The target was acylphosphatase from Fervidobacterium nodosum: MLEVWKKWNVRGVVQGVGFRHFVKNVARAIGVRGYVKNEDDGSVTIVAGGNDEQIKELFRRIMEGNGWSYISDYDEIDLPKQEYKDFHVEF

The starting binder was a nanobody, numbered sequentially along its chain: EVQLVESGGGLVQPGGSLTLSCAASGSIFSDDIMAWYRQAPGKKRELVAGITSSGIADYADSVKGRFTISRDNAKNSVYLQMNSLRAEDTAVYYCAVLSLSNYSEIHWGQGTLVTVSS

Folding the sequences together gives this model.
């Protein structure tokens, strides 16, 4: 099946609000592989791989947030295929 | 620090061919991916092809069957053979190095212009 790999960098109220664990839990429930990481500049990086439907659903859930997070801006770039087996939080 | 220098761009007619080259200097780890991206005016930069250090290649659907990525680990160089070029392939092509463990940092070259025009 066709795999899609994306990197997003999201900005806003995204650190200190349980966002990384929210992203991890949603990604694992959907079957998306990759990781989520806090950046030193207050942004969050998400690397995500799956089929087109899975990636669209994860992105939709990320933008909706967890009730405490708010995304004011983001960047997106396609990545070459990765070999992550699960989705985890990177520190 | 990694530095990337692209070459091989130019003007070519539809149906023509070009080979792009990229030489990397500095520290490149054995698990890094080397890749080509392209950016047309007014459009976002898009992945064209990527290749692992073991030679496993991945391609955007729009270039499959026409473009071939290859890599020479001894020279820290990556190449893009572009065949059957179309007007839609016109773009600045960027060499990139991506760490498998840290995609927070993508290292970019300066770009080389490819123009496909009759």
């Amino acid at each position: 099946m066709l795999e899609v790999w994306k990197k997003w960098n999201v900005r806003g109220v995204v650190q200190g609000v349980g966002f990384r664990h929210f992203v991890k839990n949603v990604a694992r429930a959907i079957g998306v592989r990759g990781y989520v990481k806090n950046e030193d500049d207050g942004s969050v990086t998400i690397v995500a791989g799956g089929n087109d439907e899975q990636i669209k659903e994860l992105f939709r859930r990320i933008m909706e947030g967890n009730g405490w997070s708010y995304i004011s801006d983001y960047d997106e770039i396609d990545l070459p295929k990765q070999e992550y087996k699960d989705f985890h939080v990177e520190f | 620090e990694v530095q990337l220098v692209e070459s091989g761009g130019g003007l070519v007619q539809p149906g023509g061919s070009l080979t792009l080259s990229c030489a990397a200097s500095g520290s490149i780890f054995s698990d890094d991916i080397m890749a080509w991206y392209r950016q047309a005016p007014g459009k976002k930069r898009e992945l064209v092809a990527g290749i692992t250090s073991s030679g496993i290649a991945d391609y955007a659907d729009s270039v499959k069957g026409r473009f071939t990525i290859s890599r020479d680990n001894a020279k820290n160089s990556v190449y893009l053979q572009m065949n059957s070029l179309r007007a839609e392939d016109t773009a600045v092509y960027y060499c990139a190095v991506l760490s498998l463990s840290n995609y927070s940092e993508i290292h970019w070259g300066q770009g080389t212009l490819v123009t496909v025009s009759s």

All structures and binding effects were computed, and none was measured.

Due to I33F+S104Q, the predicted interaction was severely undermined. In the starting design, which served as the first template, Ile33 of CDR1 lay against target Pro80. Ser104 of CDR3 hydrogen-bonded to target Glu39 and, through its backbone, to target Lys7. The variant had no reliable bound pose. Both edits added bulk, so crowding was plausible at either site.

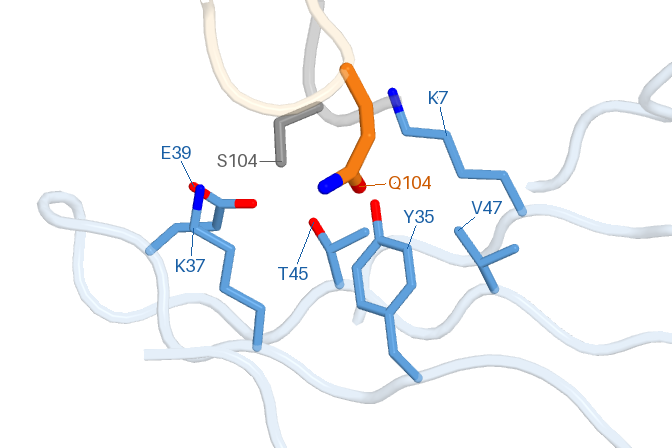
S104Q overlaid on the template pose, with the old side chain in gray, the new one in orange, and target residues including Lys7 and Glu39 in blue. Only one of the repeated predictions is pictured each time, with dashes for its possible hydrogen bonds; a bond that most other predictions lack is treated as absent in the text.

Per the model, G50F+Y103Q probably lowered affinity for the target sharply. Gly50 of CDR2 had only grazed target Pro80. Binder Tyr103 had made backbone hydrogen bonds to target Lys7 and Tyr35, rested on Val47, Leu79 and Gln82, and hydrogen-bonded to Gln82. No convincing complex emerged, perhaps because one edit forced a ring into a small space, or because the other removed a well-seated one.

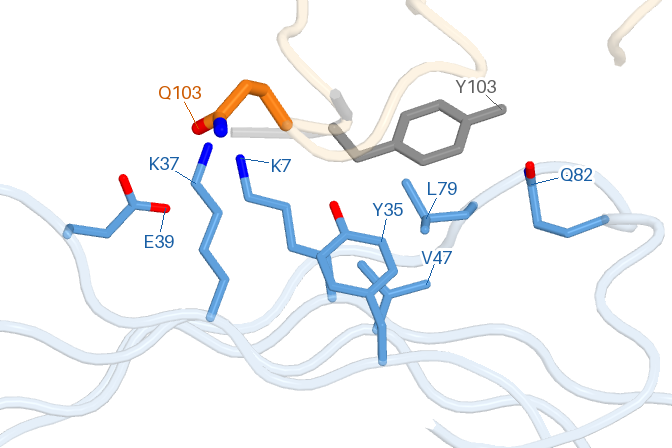
Y103Q overlaid on the template pose, near target Tyr35, Val47, Leu79 and Gln82.

D58E+S104G was predicted to be highly detrimental to binding, relative to the template. Asp58 of CDR2 had hydrogen-bonded to the backbone of target Lys81, and the variant could not be placed with confidence. Glycine at binder position 104 removed the hydroxyl available to target Glu39 and may have loosened the loop, although this pairing did not isolate its effect.

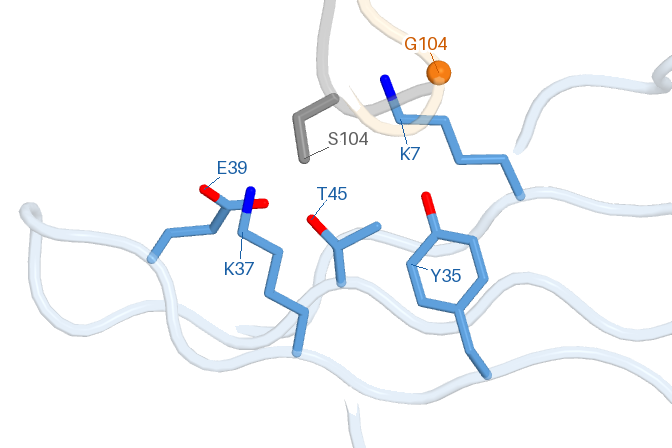
S104G overlaid on the template pose, beside target Lys7, Lys37 and Glu39.

The computed binding call for Y103F+S104N was a gain. Binder Phe103 kept the backbone bonds to target Lys7 and Tyr35, but its ring now leaned on Tyr35 in place of Val47, Leu79 and Gln82. Binder Asn104 kept the backbone bond to target Lys7. The hydrogen bonds to target Gln82 and Glu39 disappeared, which suggested that both were dispensable. Neither edit could be credited alone, and the pair became the new template.

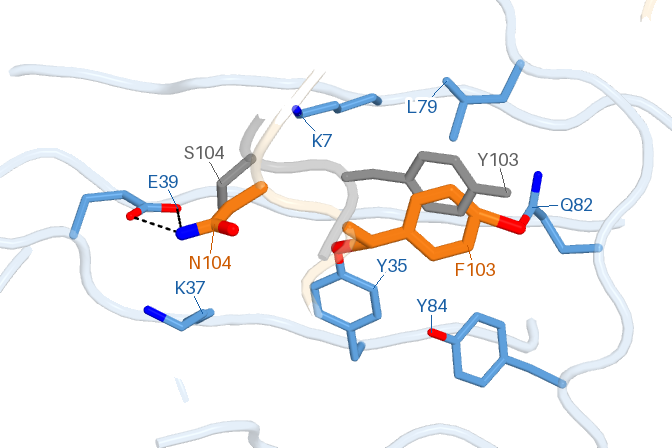
Y103F+S104N among target Lys7, Tyr35, Glu39, Leu79 and Gln82.

Modeling suggested that, upon F103M, the binder lost affinity for the target. Both backbone bonds survived, while the side chain left target Tyr35 for Val47 and Leu79. Methionine is more flexible than phenylalanine and may have cost more to hold in place. The template kept Phe103.

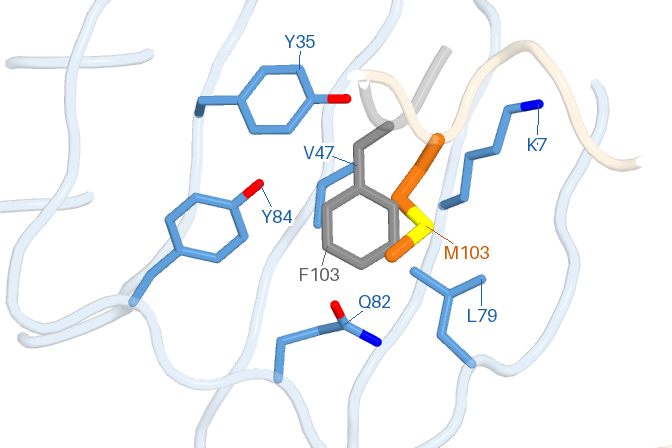
F103M with target Lys7, Tyr35, Val47 and Leu79.

Due to L98N, the modeled interaction was badly weakened. Leu98 of CDR3 had sat against target Pro80, and with asparagine no dependable pose was found. This single edit pointed to a need for nonpolar character at the position: a proline ring offers a hydrocarbon face, with nothing to repay an amide for the water it sheds.

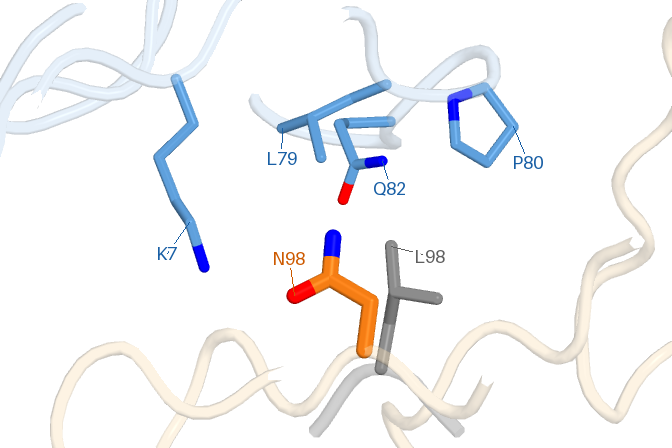
L98N beside target Leu79, Pro80 and Gln82.

Per the model, D58L+F103G probably reduced affinity a great deal, leaving the binding mode unresolved. Leucine could not reproduce the hydrogen bond from binder Asp58 to the backbone of target Lys81, and glycine had no side chain to lay against target Tyr35. Either loss might have been enough.

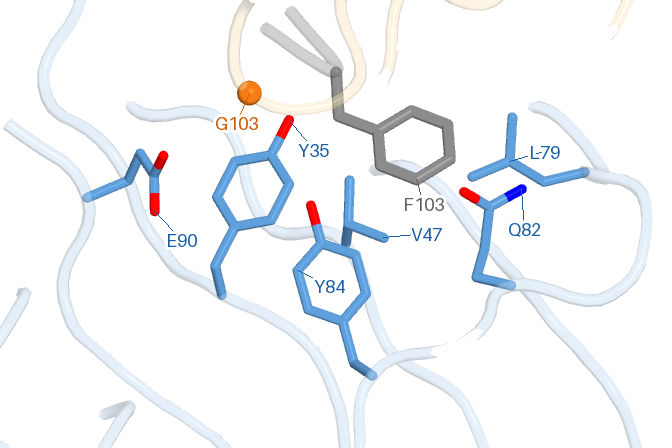
F103G with target Tyr35, Val47, Leu79 and Gln82.

F103L+N104S was expected to be neutral for binding, relative to the template. Binder Leu103 held the backbone bond to target Lys7 but gave up its contacts with Tyr35, settling on Val47 and Gln82. Binder Ser104 recovered the hydrogen bond to target Glu39. The gains and losses may have balanced, and the template was left as it was.

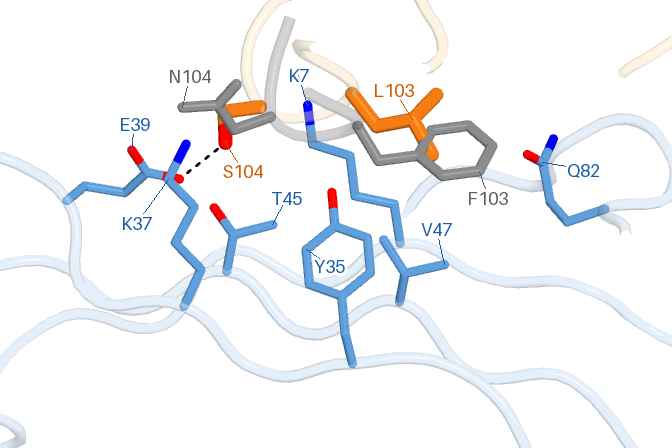
F103L+N104S among target Lys7, Tyr35, Glu39, Val47 and Gln82.

The predicted binding call for D58E+F103Y was essentially no change. Binder Glu58 preserved the bond to the backbone of target Lys81, and its longer chain also lay against Pro80. Binder Tyr103 lost the backbone bond to target Lys7, kept the one to Tyr35, and spread across Tyr35, Lys37 and Glu90. The variant was not adopted, but the tolerance of glutamate cast suspicion on S104G in the earlier D58E+S104G pair.

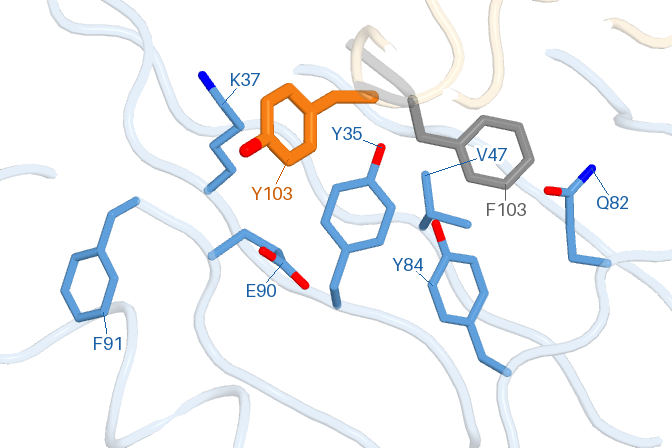
F103Y alongside target Tyr35, Lys37 and Glu90.

Modeling suggested that, upon G50F+I106Q, the binder lost much of its affinity. Ile106 of CDR3 had made a hydrophobic contact with target Ile77, while binder Gly50 lay at the edge of target Pro80. As with the previous variant carrying G50F, no trustworthy pose resulted. A ring at position 50 may have been too large, but on both occasions a packing residue had also been replaced by glutamine.

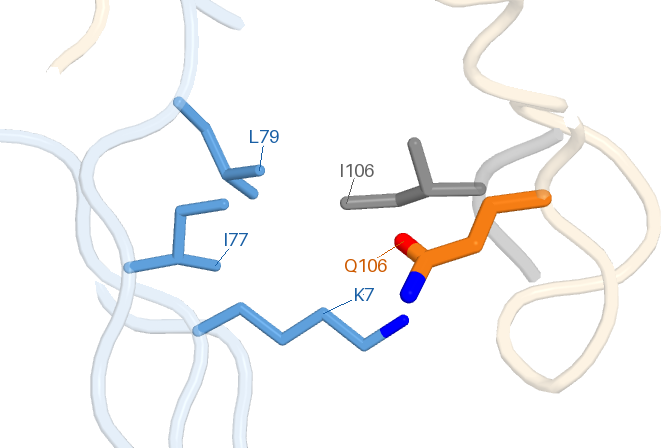
I106Q overlaid on the template pose, near target Lys7, Ile77 and Leu79.

Due to D58Q+L100E, the computed interaction was strongly undermined, and no clear bound arrangement remained. Binder Leu100 had only brushed target Gln82 and Tyr84, so lost packing there explained little. The new carboxylate may have been repelled by nearby target Glu83, or neutral glutamine may have been a poorer partner than aspartate for the backbone of target Lys81.

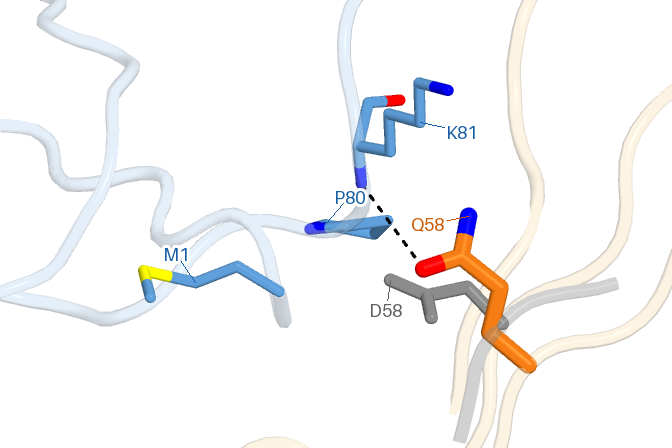
D58Q with target Met1, Pro80 and Lys81.

Per the model, N104M+I106E probably cut affinity steeply, and the pose became uncertain. The bond from binder Asn104 to target Lys7 had used the binder's backbone, which methionine could in principle also supply. The likelier cause was therefore a charge where binder Ile106 had met the nonpolar target Ile77, though the edits were not tried separately.

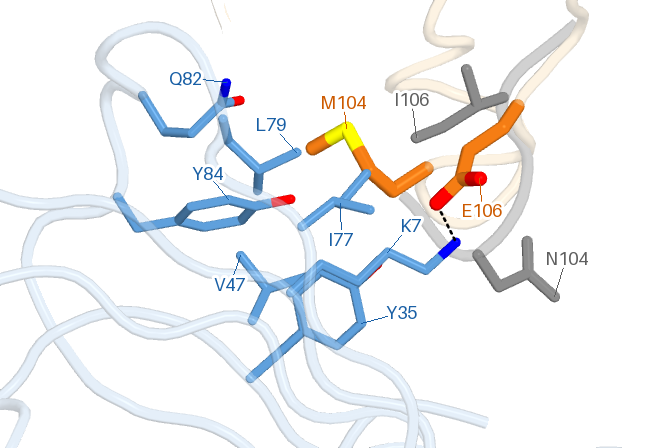
N104M+I106E among target Lys7, Tyr35, Ile77 and Leu79.

D58A+I106K was predicted to be very damaging to binding, relative to the template, with no well-defined complex. Alanine offered no side-chain acceptor for the backbone of target Lys81, and lysine brought a charge toward target Ile77. Neutral, acidic and basic polar residues at binder position 106 had now all accompanied large losses. This suggested a hydrophobic requirement, although each had come with a second edit.

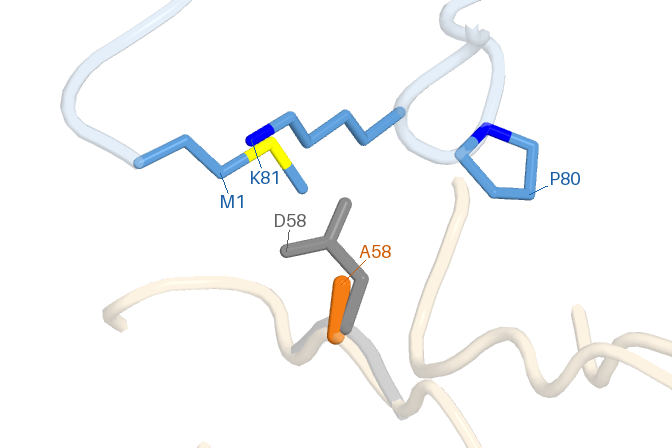
D58A overlaid on the template pose, beside target Met1, Pro80 and Lys81.

The modeled binding call for D58E+L100R was a gain. Binder Glu58 again added contact with target Pro80 while holding the backbone of Lys81. Binder Arg100 only skimmed target Gln82 and Glu83, where leucine had skimmed Gln82 and Tyr84. A loose attraction to Glu83 was conceivable, but no salt bridge appeared, and the share of each edit remained unknown. Both were carried into the template.

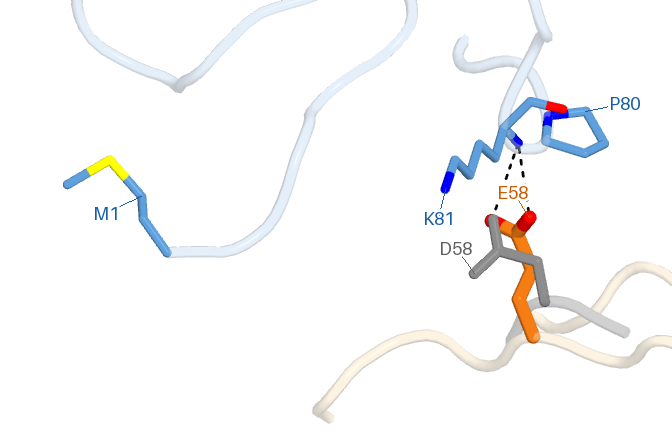
D58E next to target Met1, Pro80 and Lys81.

Modeling suggested that, upon N104L, the binder retained its affinity. In the updated template, Asn104 hydrogen-bonded to target Tyr35 and rested on Leu79, besides making its backbone bond to Lys7. Leucine kept that backbone bond and exchanged the other contacts for packing against target Val47 and Gln82, apparently an even trade. Asn104 stayed in the template.

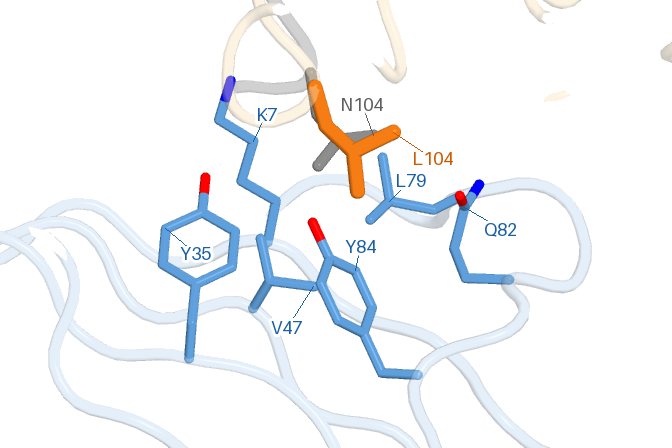
N104L with target Lys7, Tyr35, Val47, Leu79 and Gln82.

Due to E58D+R100S, the predicted interaction was weakened. The shorter binder Asp58 still reached the backbone of target Lys81 but no longer lay against Pro80, and binder Ser100 made no lasting contact with the target. The result supported keeping Glu58 and Arg100 together, without showing which mattered more.

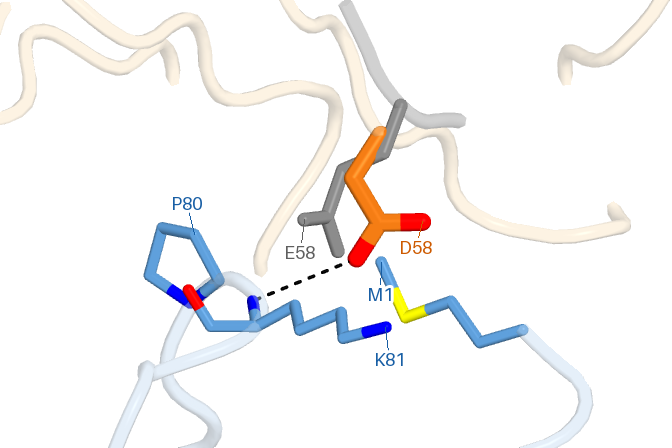
E58D near target Met1, Pro80 and Lys81.

Per the model, F103V probably did not alter affinity appreciably. In this template, Phe103 made a backbone bond to target Tyr35 and covered Tyr35, Lys37 and Glu90. Valine instead made its backbone bond to target Lys7 and nestled against Val47, Leu79 and Gln82. Meanwhile, binder Asn104 gained a hydrogen bond to target Glu39 and left Leu79. An aromatic ring thus seemed optional, although the contacts did not explain why methionine had fared worse on a similar patch. The template was unchanged.

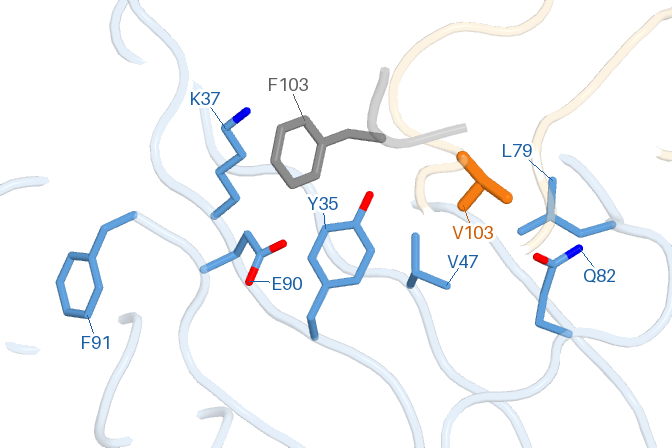
F103V among target Tyr35, Lys37, Val47, Leu79, Gln82 and Glu90.

L98I was predicted to be beneficial for binding, relative to the template. Binder Leu98 had touched both target Leu79 and Pro80, whereas Ile98 rested on Pro80 alone, so the contacts did not account for the gain. Branching closer to the backbone may have steadied the base of CDR3 while keeping the site nonpolar. The edit was adopted.

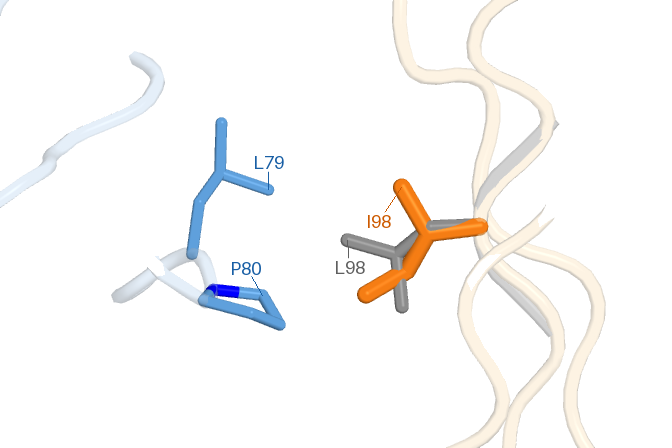
L98I beside target Leu79 and Pro80.

The best design overall carried D58E+L98I+L100R+Y103F+S104N. It had a confidently modeled interface and was predicted to bind far better than the starting nanobody: EVQLVESGGGLVQPGGSLTLSCAASGSIFSDDIMAWYRQAPGKKRELVAGITSSGIAEYADSVKGRFTISRDNAKNSVYLQMNSLRAEDTAVYYCAVISRSNFNEIHWGQGTLVTVSS

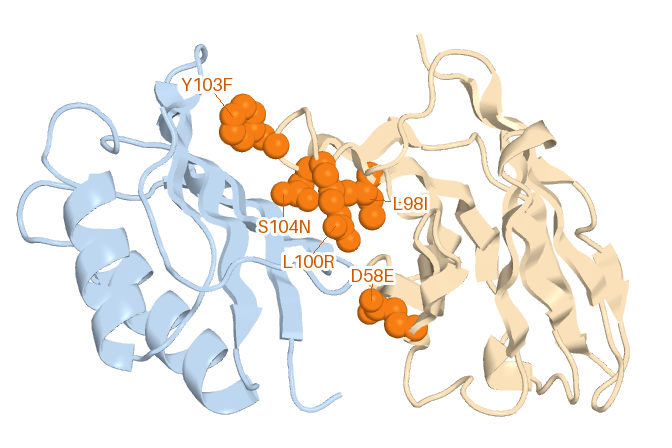
The whole final complex, with the target in pale blue, the binder in pale orange, and side chains that differ from the start as orange spheres.

The predictions favored a binder that gave nonpolar cover to the target's Ile77 to Lys81 stretch and hydrogen-bonded to its backbone. Binder Ile33, Leu47, Glu58 and Ile98 gathered around target Pro80, while binder Tyr37, Ile106 and Trp108 covered target Ile77. Binder Tyr37 and Glu58 bonded to the backbone of target Asp78 and Lys81, respectively. Binder Lys44 added a salt bridge to target Glu76, despite lying near target Lys6. Isoleucine was preferred at binder position 98, and glutamate at 58 did best in company with arginine at 100.

Binder positions 103 and 104 formed a second anchor through backbone bonds to target Tyr35 and Lys7. Phenylalanine and asparagine served well there, with valine at 103 or leucine at 104 about equivalent. The predictions argued directly against asparagine at 98 and methionine at 103. On the weaker evidence of paired edits, they also disfavored phenylalanine at 33 or 50, loss of the carboxylate at 58, an acid at 100, glycine or glutamine at 103 or 104, and polar or charged side chains at 106.